Biochemist: A tryptophan stands out in this site on the bromodomain of rice histone acetyltransferase GCN5, the target for a 67-residue minibinder.

The target sequence is: TYRQQLTNLMRSLLKNMNEHPDAWPFKEPVDSRDVPDYYDIIKDPIDLKTMSKRVESEQYYVTLEMFVADMKRMFSNAKTYNSPDTIYYKCASRLESFFSNKVASQ

The starting binder is: NRRRRARRRRRERQLRRLLRGLEEQEEFIERARRRNDPEQVELGRAIYEEIKREALDVLRKMKRDAQ

The predicted pose of the binder on its target:
Amino acid sequence: TYRQQLTNLMRSLLKNMNEHPDAWPFKEPVDSRDVPDYYDIIKDPIDLKTMSKRVESEQYYVTLEMFVADMKRMFSNAKTYNSPDTIYYKCASRLESFFSNKVASQ
Amino acid sequence: NRRRRARRRRRERQLRRLLRGLEEQEEFIERARRRNDPEQVELGRAIYEEIKREALDVLRKMKRDAQ
């Protein structure tokens, strides 16, 4: 069915993202102990683990567009908080290109 | 000295994040080697070196701040 196909697609995309070597900064929510001002600047945080929980609930993402929006917000958050010369911004940029290619091939 | 201690603790946290990233790259490279996927081994090594350079920079800043 459409919903089963959608869930399987999102699972596959998340698997590809988590296996990518640039994913390391995005696998879990940013820890405020490590980055004390993060949640003052980023008001709508998202990460790969939270997205995985949303996919597995089968109740949150009803369209692919919702999933893609969360993924794009993850990249946008990283590019907002981090300056372009940082490893975190560069990881976000490379991972975004990878994600865009994967979505386009669907 | 409160400012110096705060900077050192911040840099220690930065270093911890980078070291976790290095561990993940080591795992990625090992998986790629087991799959006989040399392009992915090369990619993992390149990202490993990127993280290592950043970690060395953090260590240099910690040495400077301690003086």

How are substitutions judged?

Structural biologist: The structures and outcomes alike come from computational predictions of the interface, with nothing measured. Each round changes the working design, the best so far, and is compared with it.

Biochemist: What does I51T do, in the binder's second helix?

Structural biologist: Predicted affinity rises, and Thr51 enters the working design. Ile51 rests against the target's Trp24 and Ile87, whereas threonine only grazes them. Binder Glu54 now meets Ile87, so the smaller side chain may let this helix settle more comfortably.

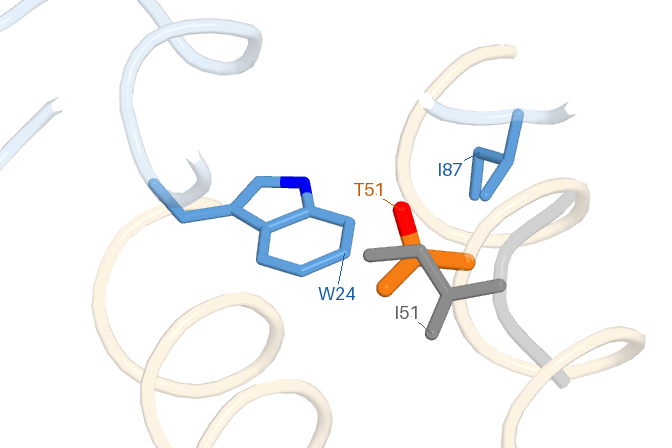
I51T beside target Trp24 and Ile87, with the old side chain gray, the new one orange and target residues blue. In every panel, a dashed line is a polar contact in that particular model; the text follows the consensus of the predictions, so the two can differ.

Biochemist: And L43A, in the same helix?

Structural biologist: It ranks better and is kept. Leu43 by now has no consistent target contact, and alanine just brushes the target's Pro21. Elsewhere, binder Arg20 gains a salt bridge to target Asp34 and binder Gln25 reaches target Trp24, while binder Arg13 and Leu18 let go of target Arg33 and Trp24, respectively. The benefit may come from this rearrangement.

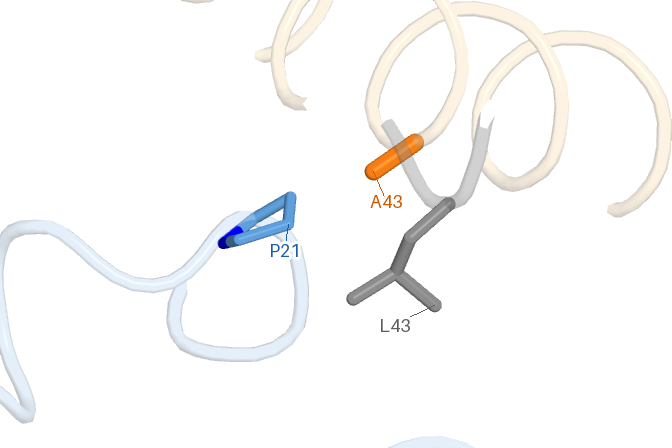
L43A with target Pro21.

Biochemist: What about G21I, in the first helix?

Structural biologist: Predicted affinity falls sharply. Binder Gly21 lies just within reach of target Trp24, and with isoleucine the binder cannot be placed reliably. There is probably too little room for a branched side chain.

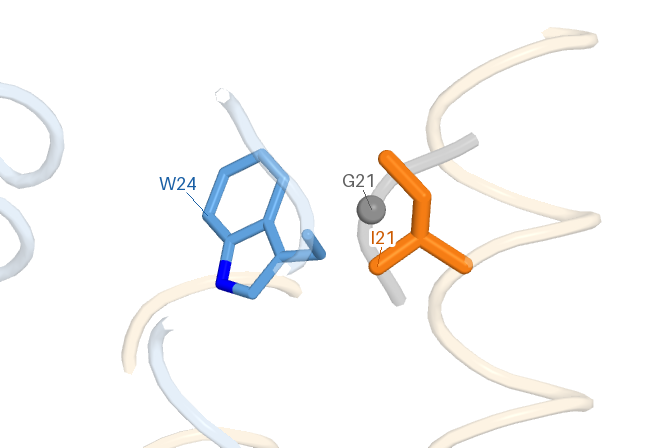
G21I with target Trp24.

Biochemist: How does I47K fare, in the second helix?

Structural biologist: It ranks far worse. Ile47 sits against the target's Pro21 and Asp22, and the lysine variant has no trustworthy placement. Although lysine could in principle pair with aspartate, the compact hydrophobic fit seems to matter more.

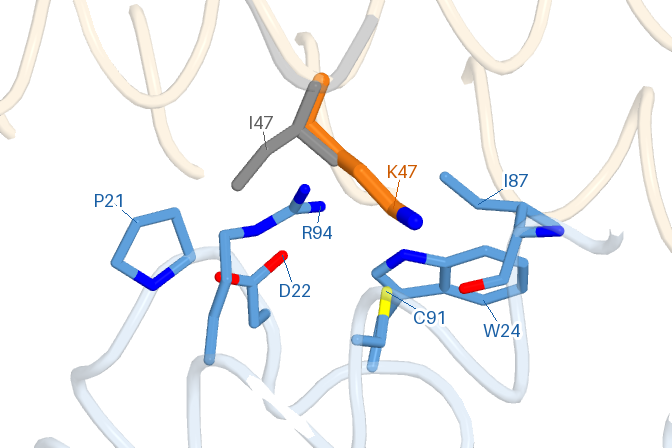
I47K overlaid on the earlier design's pose, with target Pro21, Asp22, Trp24 and Arg94.

Biochemist: What happens with Q25L, in the first helix?

Structural biologist: Predicted affinity increases, so Leu25 is carried forward. Glutamine leans on the target's Trp24 alone, while leucine engages both Trp24 and Pro21. A nonpolar side chain plausibly suits those two rings better than an amide does.

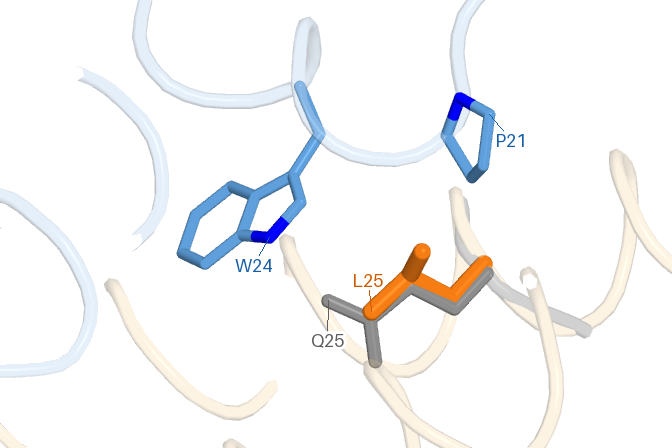
Q25L with target Pro21 and Trp24.

Biochemist: And next door, E24A?

Structural biologist: Predicted affinity is about the same, so glutamate stays. Binder Glu24 lies against target Trp24, which alanine hardly reaches. That contact appears to contribute little.

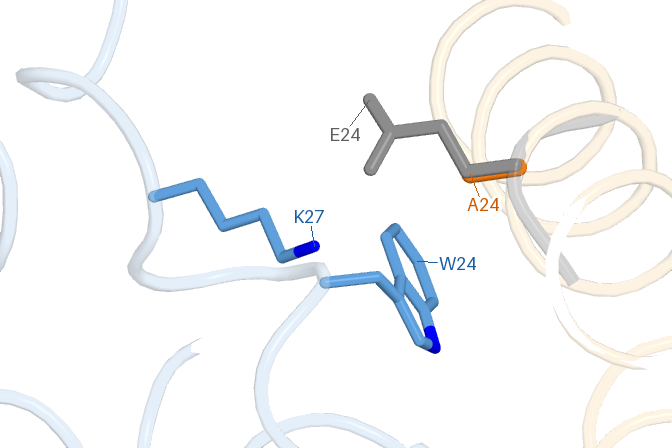
E24A with target Trp24 and Lys27.

Biochemist: What does R20K do, a turn earlier?

Structural biologist: The ranking hardly moves, and Arg20 stays. Lysine preserves the positive charge and the salt bridge to target Asp34, which also pairs with binder Arg16 in this variant.

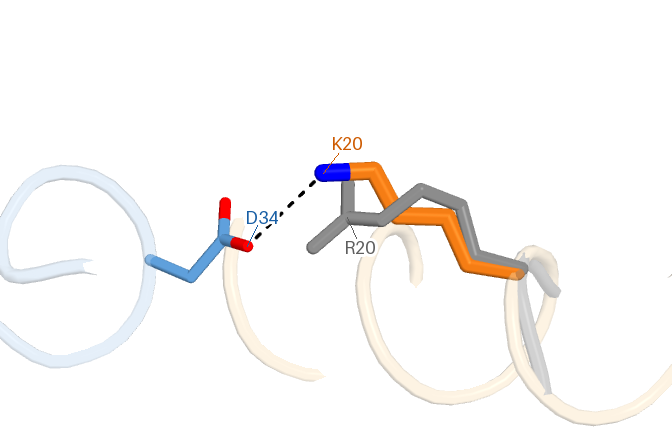
R20K with target Asp34.

Biochemist: And R20G at that position?

Structural biologist: Again, predicted affinity holds roughly steady, and the substitution is set aside. Glycine gives up the bridge to target Asp34, but binder Arg16 forms one. The neighboring arginine may be compensating.

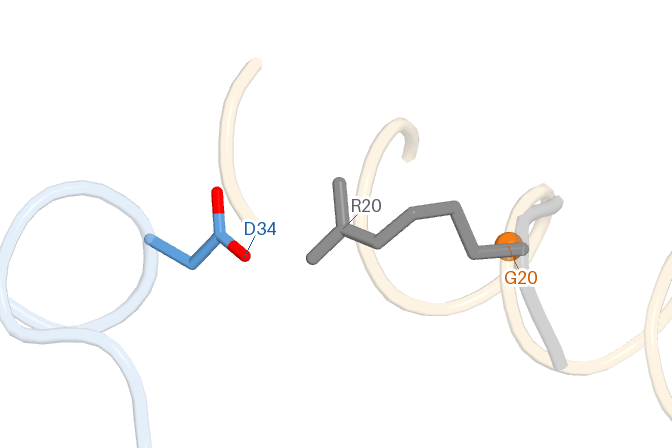
R20G with target Asp34.

Biochemist: What about the charge reversal R34E, late in the first helix?

Structural biologist: It ranks about level and is not adopted. Neither arginine nor glutamate makes a lasting contact with the target here, which probably explains the tolerance.

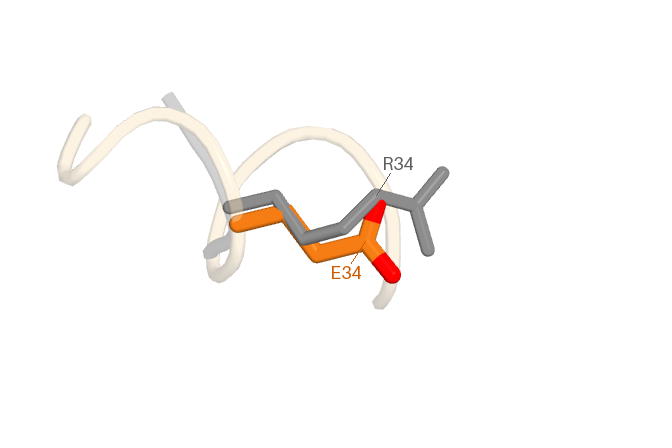
R34E, with no target residue near enough to draw.

Biochemist: Returning to the second helix, how does I47W do?

Structural biologist: Predicted affinity is much lower. Tryptophan keeps contact with target Pro21 but trades target Asp22 for Arg94, and binder Glu50 loses its salt bridge to that arginine. Contacts shift along the first helix too, where Arg17 leaves target Val35 and Glu24 pairs with target Lys27. The large ring may push the binder out of position.

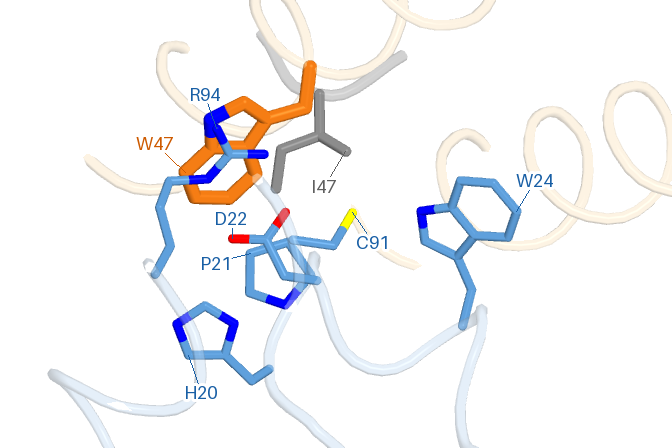
I47W with target Pro21, Asp22, Trp24 and Arg94.

Biochemist: What comes of L25A, in the first helix?

Structural biologist: Predicted affinity decreases steeply. Alanine cannot maintain leucine's contacts with target Pro21 and Trp24. Binder Thr51 gains contact with target Ile87, but binder Glu54 loses its hydrogen bond to that residue's backbone and its contact with target Thr86. Leucine's reach seems important for seating the binder.

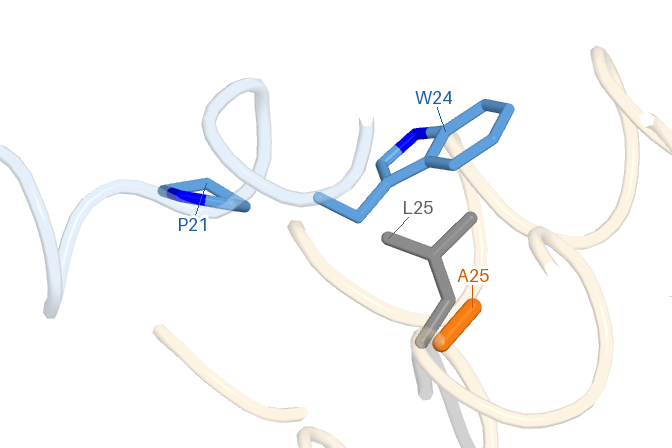
L25A with target Pro21 and Trp24.

Biochemist: And L25E?

Structural biologist: That also ranks far worse. Glutamate still meets target Pro21 and even hydrogen-bonds to Trp24, while among other shifts the binder's Arg20 loses its bridge to target Asp34. Placing a charge against these rings probably costs more than the hydrogen bond returns.

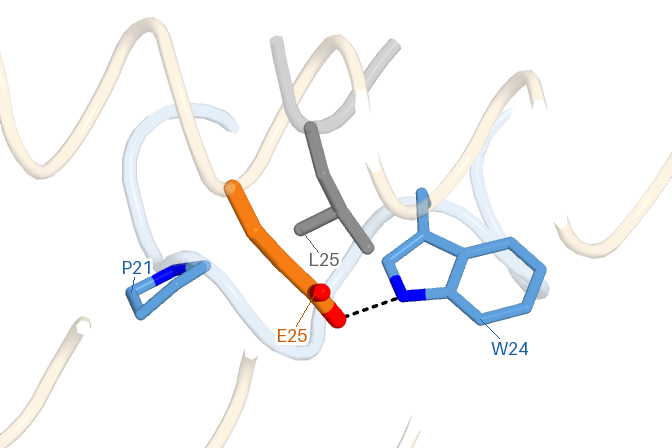
L25E with target Pro21 and Trp24.

Biochemist: How about F28I, a turn further along?

Structural biologist: Predicted affinity is essentially unchanged, so Phe28 remains. Either side chain covers target Pro21, suggesting that an aromatic ring is optional. Binder Glu24 gains a salt bridge to target Lys27, and binder Arg35 touches target Glu19, without a net benefit.

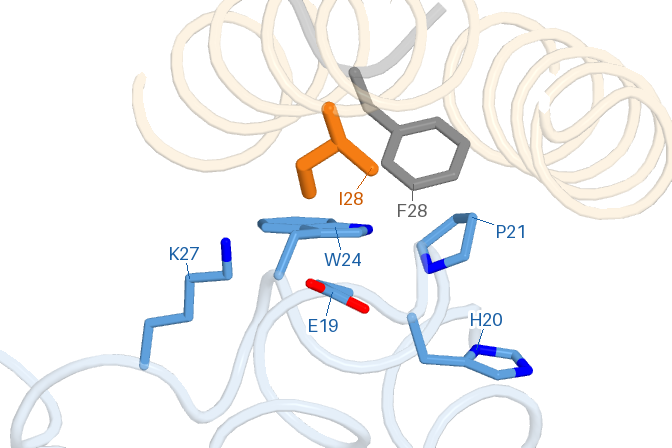
F28I with target Glu19, Pro21, Trp24 and Lys27.

Biochemist: What does E24D do?

Structural biologist: It ranks much the same and is left out. The shorter aspartate only skims target Trp24. As with alanine, loosening glutamate's contact has little apparent cost.

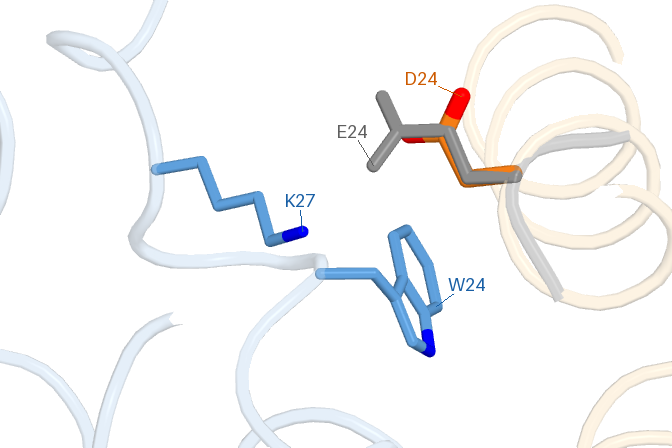
E24D with target Trp24 and Lys27.

Biochemist: And G21W, in the same helix?

Structural biologist: Predicted affinity falls a long way. Unlike glycine, tryptophan presses against the target's Trp24, Pro25 and Tyr88. However, binder Arg20 loses target Asp34, and binder Glu54 loses target Thr86 and its hydrogen bond to Ile87. Taken with the isoleucine result, this suggests that bulk here disturbs the wider fit, even when it adds local contacts.

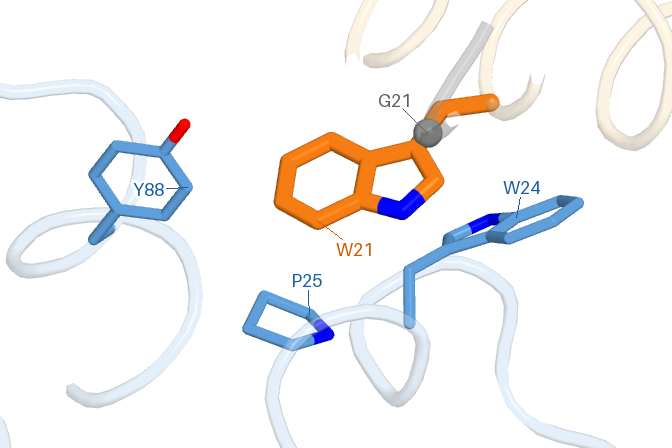
G21W with target Trp24, Pro25 and Tyr88.

Biochemist: What about T51L, in the second helix?

Structural biologist: Predicted affinity is lower, so threonine stays. Leucine makes fuller contact with target Trp24 and Ile87, as the original isoleucine does, but binder Glu54 loses its hold on target Thr86 and Ile87, including the backbone hydrogen bond. Both larger residues may keep Glu54 from its partners.

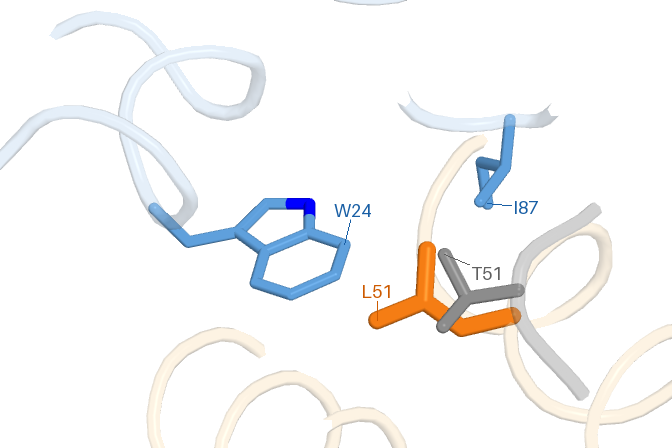
T51L with target Trp24 and Ile87.

Biochemist: How does R17L fare, in the first helix?

Structural biologist: There is little change in predicted affinity, and Arg17 is retained. Arginine lies along target Val35 and Tyr88, whereas leucine contacts target Asp34. The contacts alone don't explain why that exchange is neutral.

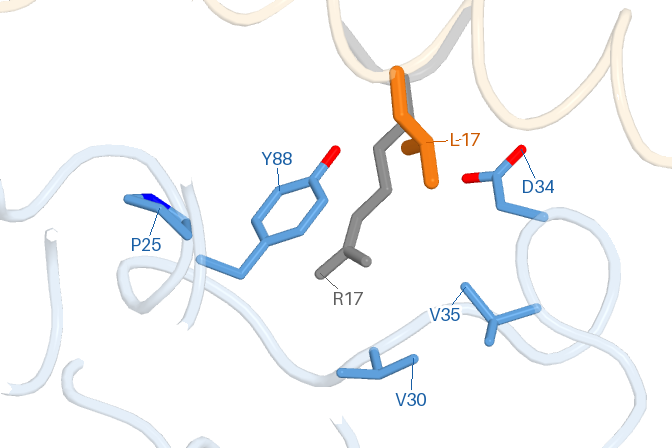
R17L with target Asp34, Val35 and Tyr88.

Biochemist: Which design is best overall?

Structural biologist: The one carrying Q25L/L43A/I51T. It ranks far better than the start, and its interface is predicted with confidence.

Its sequence is: NRRRRARRRRRERQLRRLLRGLEELEEFIERARRRNDPEQVEAGRAIYEETKREALDVLRKMKRDAQ

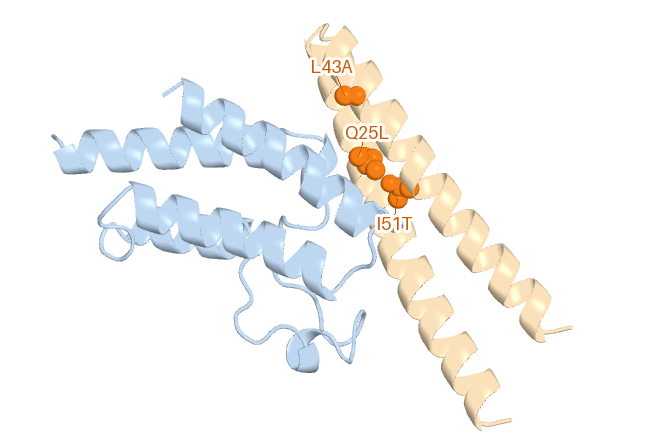
The final complex, with the target pale blue, the binder pale orange and side chains that differ from the start as orange spheres.

Biochemist: So what does this target want from a binder?

Structural biologist: The predictions favor well-fitted hydrophobic side chains over the target's Pro21 and Trp24. At binder position 25, leucine outranks glutamine, alanine and glutamate. At 47, isoleucine is strongly preferred to lysine or tryptophan, while 28 accepts phenylalanine or isoleucine. Smaller residues are favored nearby: glycine at 21, threonine at 51 and alanine at 43.

Around that core, the modelled binder uses Glu54 to hydrogen-bond to the backbone of target Ile87, Glu50 to pair with target Arg94, and a positive side chain to meet target Asp34. Neither glutamate is varied directly, so their importance is an inference. Binder positions 17, 20, 24 and 34 tolerate the substitutions tried.

The predictions argue against bulk at binder positions 21 and 51, an oversized ring at 47, too short a side chain at 25, and charged replacements for Leu25 or Ile47.